The target is yeast 5-formyltetrahydrofolate cyclo-ligase (UniProt P40099): MATKQLLRRQIKRVINALDYDIIAAESHTISQAVRSLIASANSRRVACYMSMDKGEVTTGEIIKNLFQDGQEVFLPRCTHTSESKHFKLREDHHPHLIFHRMSSLKMVRDLKPQGPYQLKEPEPHIEESDILDVVLVPGVAFDIKTGARMGHGAGYYDDFFQRYKILHEGQKPLLVGLCLMEQVASPIPLEKHDYSMDCIVCGDGSIHWFQ

The starting antibody Fv, with heavy (HC) and light (LC) chains each numbered sequentially: VH: EVQLVESGGGLVKPGGSLRLSCAASGFTFSDAWMSWVRQAPGKGLEWVGRIKSDFDGGTTDYAAPVKGRFTISRDDSKNTLYLQMNSLKTEDTAVYYCTREGSTEGFKDIGYYYFDYWGQGTLVTVSS VL: DIVMTQSPDSLAVSLGERATINCKSSQSVLYSSNNKNYLAWYQQKPGQPPKLLMYWASTRESGVPDRFSGSGSGAEFTLTISSLQAEDVAIYYCQQYYSTPTFGGGTKVEIK

Structure prediction before any mutation:
């Protein structure tokens, strides 16, 4: 929808202009709130993302805390339906997200930038996730009143959530959106395939629940 | 119709400076990633550098032979791309093309792409 | 940088006949995660700027005649003109965009 594209552009402009110190301070606050949330939920199997250089909540501290607290940590690899052993939801949708178990913080720190986009992703042979308790979800914008998430447009996460749900008889992990204060937006329209967050953790440390 | 019109080429001595402009029309310039590509007389094509849209961070990347000497900038209010060339060398002699990067699916905010529209070019001659 | 090598340097083909241009990269330009080859082809007629013909190795740009086709994967690619026309006399360049963009040295196509 044209409104969604305009919002994406506006948010990216704001975030790309942010001082790194602001992103770092908000990301630290978020990491503490996430740590408390995971502890209170008694979660063991946590999927997280490797943050990009800019434009999102940084996840370095979160990942370190997960290992320190004894959680099983899973990181994503972006792939294509032609390279995946997993079933395909739709014939015309090829983005495929796979989470892989990371055995140590050192293993995460040793990931090398790979491919044309220089992404730090797990290698394909590493053990894939099965049951997950929590997924920490990136996005361009989040609606803290409704739980709506606006991604980058490729549908990697929404495809994963639907496949997970089918594989696990309708069950899904807790979906936790990680949101800089500057990524808060309303309204965010949901489309047919969009998943909403169960909660959103914001840069001021607030946690917004939806259910 | 997409149009890219370069200007500012000419004769300059080694060590000199020159600024090229590219006037763009027929598309939303502020959304586009733009590149400069050059072609020495009778030779092949060489990528010079690019600038992303402001929405995608407005960052620049340069080929090794020009890094530190050339600066790419843009003025979205004038739909104009610029190439500032300093410390020019004889090997910088070329036709300089203004180009637009094409983009399809995937990781639109990062990476490199092909060049879907090209200007007519402007000749820069660096000669003592 | 990824080095792009084209062959032949020049090619003379009779009108209506097939022209075949080869391009080899010094490393693979296929990204397995999206299954795309980061390769484009350009046509440059005398006195003109380059014009995009193909991207993603085999996708024809809008307005390009269907006698132009691209094939290959990984590190070896081919541009084919199935029935050469007079207006196809040009220099053809391949270009990778898997990393910092680089071009092949060009292949000049002439009428025999």

Structures and outcomes alike are computed rather than measured, with each effect read from a comparison of predicted interfaces.

## Design 1: HC Lys108 and Ile110

With HC lysine 108 changed to tryptophan and HC isoleucine 110 to serine, predicted affinity turns out higher. In CDR-H3, the lysine has no settled partner, whereas the tryptophan lies against target Cys78, Tyr117 and Leu119, a largely hydrophobic patch that should suit an indole. The serine trades the isoleucine's packing against target Met52 and Tyr117 for a hydrogen bond to the Tyr117 backbone. We cannot divide the credit between the two replacements, and both enter the baseline.

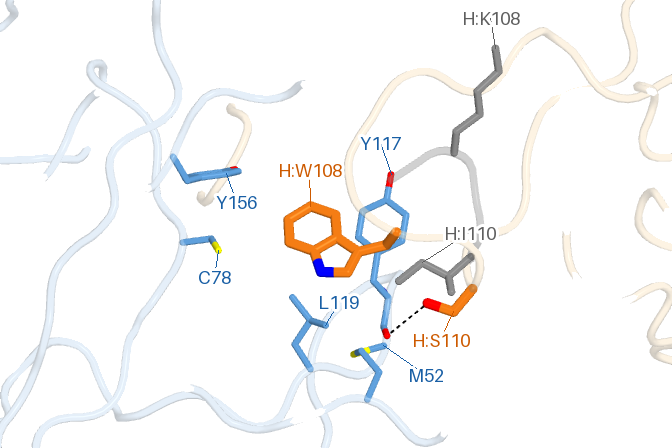
HC lysine 108 to tryptophan and isoleucine 110 to serine, with the old binder overlaid on the new pose, old side chains gray, new ones orange, and target Met52, Cys78, Tyr117, Leu119 and Tyr156 blue. Throughout, dashed lines are the polar contacts of just the one model drawn; the text counts only contacts that most of the models share.

## Design 2: HC Gly106

Our model suggests that changing HC glycine 106 to asparagine has little effect on recognition. The glycine only grazes target His152, and the asparagine finds no lasting contact. Neighbouring HC Phe107 gains packing against target Tyr156, without evident benefit. The baseline keeps glycine.

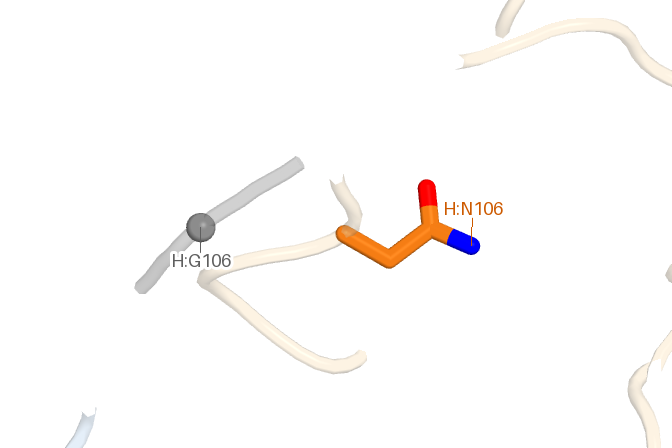
HC glycine 106 to asparagine, with the old binder overlaid on the new pose.

## Design 3: LC Tyr98

For LC tyrosine 98 to histidine, predicted affinity is severely compromised. This CDR-L3 tyrosine rests on target Gly115 and Pro116, a loop surface well suited to a flat ring. The smaller, more polar imidazole may cover it poorly, although the variant cannot be placed reliably enough to check. The tyrosine stays.

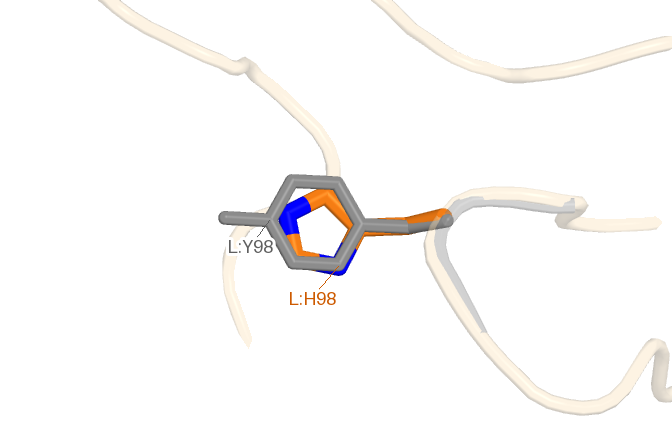
LC tyrosine 98 to histidine, with the old binder superposed on the new pose.

## Design 4: LC Tyr31

Computed affinity after changing LC tyrosine 31 to valine turns out far lower. From CDR-L1, the tyrosine spans target Gly115, Pro116 and Tyr117. With valine, the model finds no convincing arrangement of the complex. A short, branched side chain probably lacks the reach to cover this loop, and the baseline is unchanged.

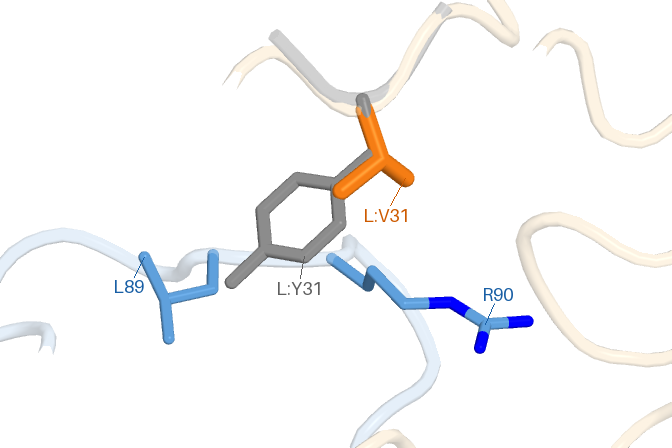
LC tyrosine 31 to valine, with target Leu89 and Arg90 and the old binder overlaid on the new pose.

## Design 5: HC Ser110 and LC Ser33

Our model suggests that changing HC serine 110 to isoleucine together with LC serine 33 to aspartate greatly hinders recognition. In the baseline, HC Ser110 hydrogen-bonds to the backbone of target Tyr117, while LC Ser33 bonds to the backbone of target Cys78 and pairs main chain to main chain with His80.

The antibody now sits differently: the isoleucine has no stable partner, and the aspartate merely brushes target His125. Losing those backbone anchors is a plausible cause, but neither replacement can be blamed alone. Neither is kept.

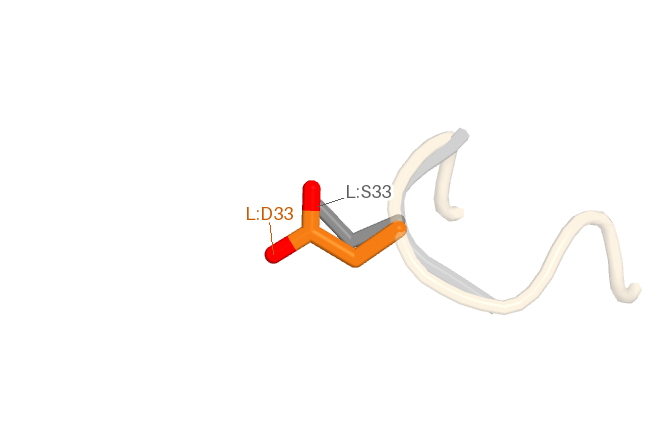
LC serine 33 to aspartate, with the old binder overlaid on the new pose.

## Design 6: HC Gly106

For HC glycine 106 to glutamate, predicted affinity is slightly improved. The glycine's glancing contact with target His152 gives way to no persistent contact at all, so direct interactions do not explain the gain. Longer-range attraction to the target's basic helix, which carries Arg8, Arg9 and Lys12, is one possibility and would fit the lack of effect from neutral asparagine. The glutamate joins the baseline.

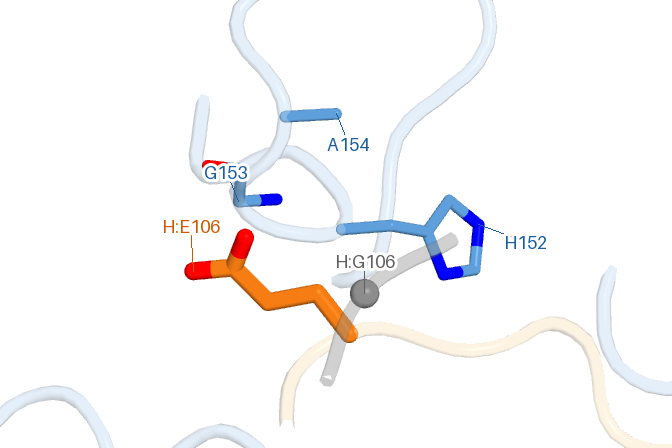
HC glycine 106 to glutamate, with target His152, Gly153 and Ala154.

## Design 7: LC Ser33

Modelled affinity following LC serine 33 to leucine turns out far lower. The serine ties CDR-L1 to a target strand through the backbones of Cys78 and His80, while the leucine variant has no trustworthy placement. A branched hydrocarbon side chain offers no hydrogen bonds and may fit badly against this polar strand edge. The serine stays.

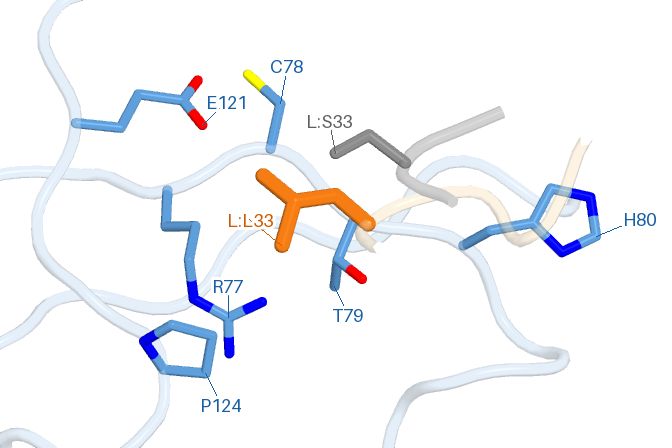
LC serine 33 to leucine, with target Arg77, Cys78, Thr79, His80, Glu121 and Pro124.

## Design 8: LC Tyr38

Our model suggests that changing LC tyrosine 38 to isoleucine strongly hinders recognition. The tyrosine does two jobs, lying against target Pro116 and Tyr117 and hydrogen-bonding to the latter. Isoleucine has neither ring nor hydroxyl, so it probably fails at both, though its complex is too uncertain to read contacts from. The baseline retains tyrosine.

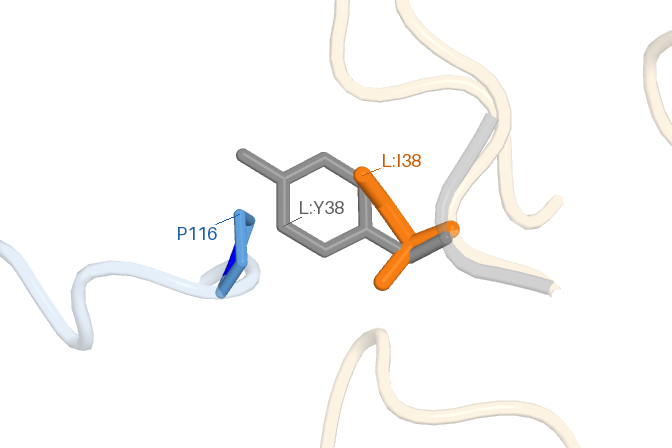
LC tyrosine 38 to isoleucine, with target Pro116 and the old binder superposed on the new pose.

## Design 9: LC Ser33

For LC serine 33 to glutamine, predicted affinity is essentially unaltered. Glutamine preserves the bonds to the backbones of target Cys78 and His80, adds hydrogen bonds to Arg77 and Glu121, and leans on Arg77 and Thr79. HC Phe107 also picks up target Tyr156.

The cost of ordering and desolvating a longer side chain may cancel these gains. Since glutamine fits, leucine's problem is more likely polarity or shape than size. The baseline keeps serine.

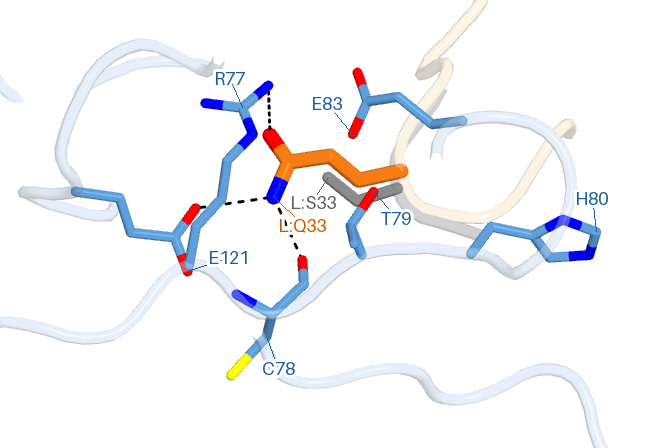
LC serine 33 to glutamine, with target Arg77, Cys78, Thr79, His80, Glu83 and Glu121.

## Design 10: HC Phe55

Expected affinity following HC phenylalanine 55 to histidine turns out about the same. This CDR-H2 ring lies along the target helix at Arg9, Lys12 and Arg13, with a backbone hydrogen bond to Asn16. Histidine keeps all but the Lys12 packing.

Elsewhere, HC Phe107 meets target Tyr156, HC Asp109 forms a salt bridge with target Lys12, and HC Tyr113 bonds to target Tyr117. Against that, LC Tyr31 leaves target Gly115, and LC Ser32 and Ser33 lose their bonds to target Glu83 and His80, respectively. These shifts may offset one another, and the baseline stands.

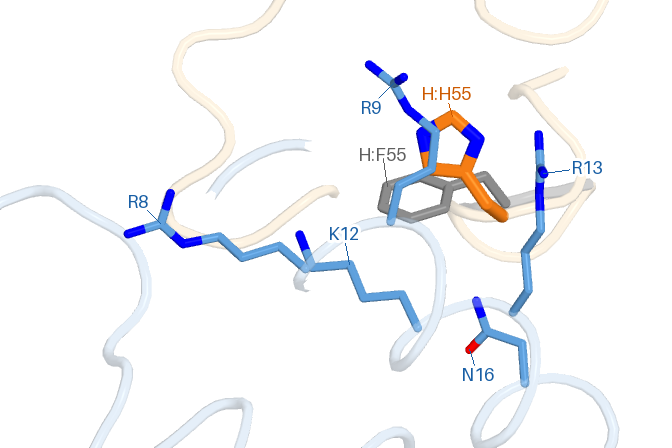
HC phenylalanine 55 to histidine, with target Arg8, Arg9, Lys12, Arg13 and Asn16.

## Design 11: HC Phe55

Our model suggests that changing HC phenylalanine 55 to tyrosine slightly enhances recognition. Like histidine, tyrosine keeps the packing against target Arg9 and Arg13 and the backbone bond to Asn16, while giving up Lys12. No new contact accounts for the gain, though an electron-rich phenol may suit the arginines a little better than either other ring. The tyrosine is carried forward.

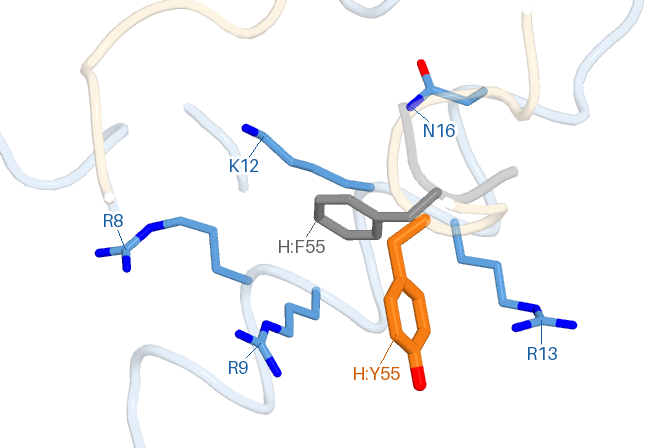
HC phenylalanine 55 to tyrosine, with target Arg8, Arg9, Lys12, Arg13 and Asn16.

## Design 12: HC Glu105

For HC glutamate 105 to asparagine, predicted affinity is compromised. The glutamate has no fixed partner, and the asparagine only skims target Lys12. Hydrogen bonds appear from HC Tyr55 to target Arg9 and from HC Glu106 to target Gln5, and HC Phe107 exchanges its packing against target His152 for a backbone hydrogen bond.

HC Ser110, however, lets go of the target Tyr117 backbone. That loss, or the removal of negative charge near the basic helix, could explain the drop. The glutamate stays.

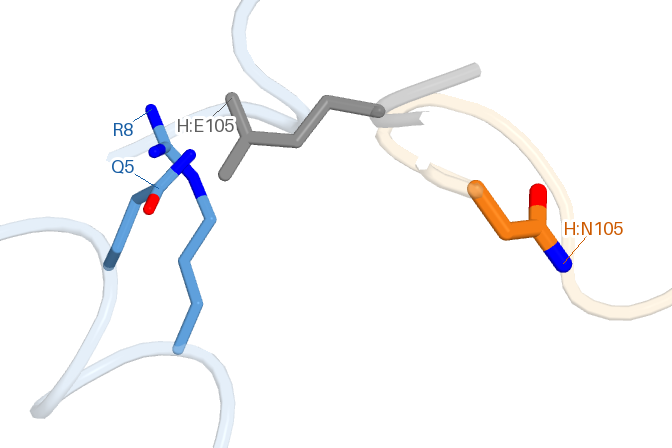
HC glutamate 105 to asparagine, with target Gln5 and Arg8.

## Design 13: HC Ser110

Computed affinity following HC serine 110 to tryptophan turns out lower. Tryptophan retains the bond to the target Tyr117 backbone and adds packing against Met52 and Tyr117, so the local contacts do not explain the loss.

Its bulk may disturb the fit elsewhere: HC Phe107 leaves target Ala154 and meets Arg8, Lys12 and Gly153, while HC Tyr55 loses target Arg13. The baseline keeps serine.

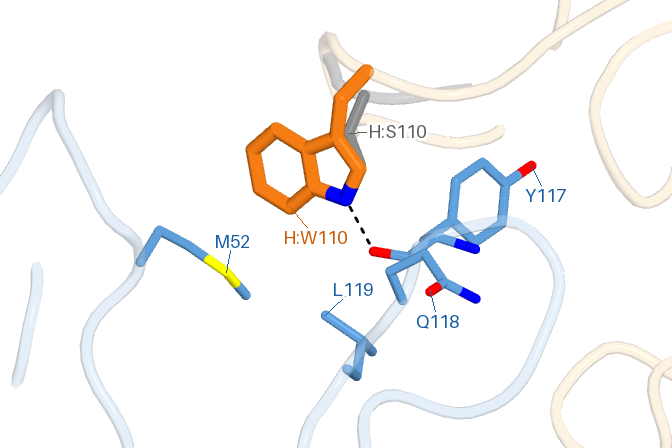
HC serine 110 to tryptophan, with target Met52, Tyr117, Gln118 and Leu119.

## Design 14: HC Gly57

Our model suggests that changing HC glycine 57 to asparagine hardly affects recognition. A faint contact with target Asn16 becomes proper packing. HC Thr59 also gains a hydrogen bond to target Lys54, and HC Glu106 forms salt bridges with target Arg8 and Arg9. Such polar contacts may do little more than replace interactions with water. The replacement is not kept.

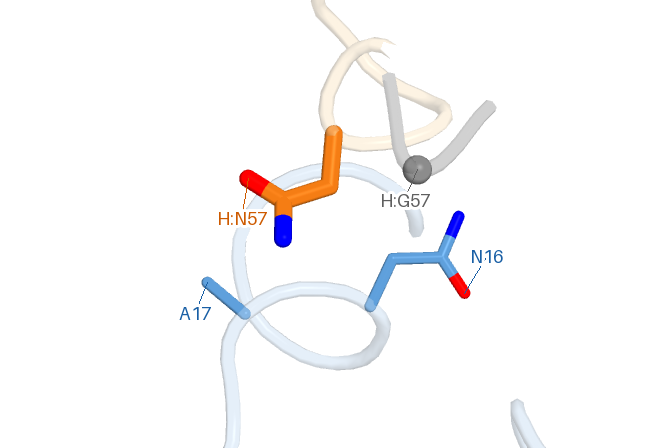
HC glycine 57 to asparagine, with target Asn16 and Ala17.

## What the predictions favor

The best design of the series combines four HC replacements: phenylalanine 55 to tyrosine, glycine 106 to glutamate, lysine 108 to tryptophan and isoleucine 110 to serine. It is predicted to bind far better than the start, with moderate confidence in the modelled interface.

Its sequence is: VH: EVQLVESGGGLVKPGGSLRLSCAASGFTFSDAWMSWVRQAPGKGLEWVGRIKSDYDGGTTDYAAPVKGRFTISRDDSKNTLYLQMNSLKTEDTAVYYCTREGSTEEFWDSGYYYFDYWGQGTLVTVSS VL: DIVMTQSPDSLAVSLGERATINCKSSQSVLYSSNNKNYLAWYQQKPGQPPKLLMYWASTRESGVPDRFSGSGSGAEFTLTISSLQAEDVAIYYCQQYYSTPTFGGGTKVEIK

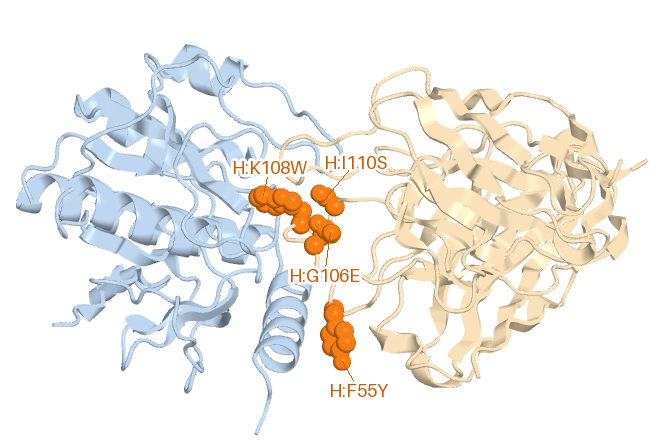
The whole final complex, with the target pale blue, the binder pale orange and side chains that differ from the start as orange spheres.

The predictions favor aromatic cover for the target loop from Gly115 to Leu119. That means tyrosines at LC 31, 38 and 98, along with HC Trp108 and a small, hydrogen-bonding HC Ser110, whose benefit is seen as a pair. Against the target strand at Cys78 and His80, they favor a neutral polar residue at LC 33, either serine or glutamine.

On the target's basic helix, each ring tried at HC 55 is tolerated, with tyrosine slightly ahead, and HC Asp31 and Asp54 form salt bridges with target Arg9 and Arg13, respectively. Glutamate is preferred at HC 105 and marginally at HC 106, despite the lack of steady contacts. HC Phe107 covers target His152, Ala154 and Tyr156, although neither it nor the aspartates are varied here.

The predictions argue against shrinking the LC tyrosines, placing leucine or possibly aspartate at LC 33, putting tryptophan at HC 110, or exchanging the acid at HC 105 for asparagine. Added contacts alone are a poor reason to keep a replacement, since several designs gain them with no rise in predicted affinity.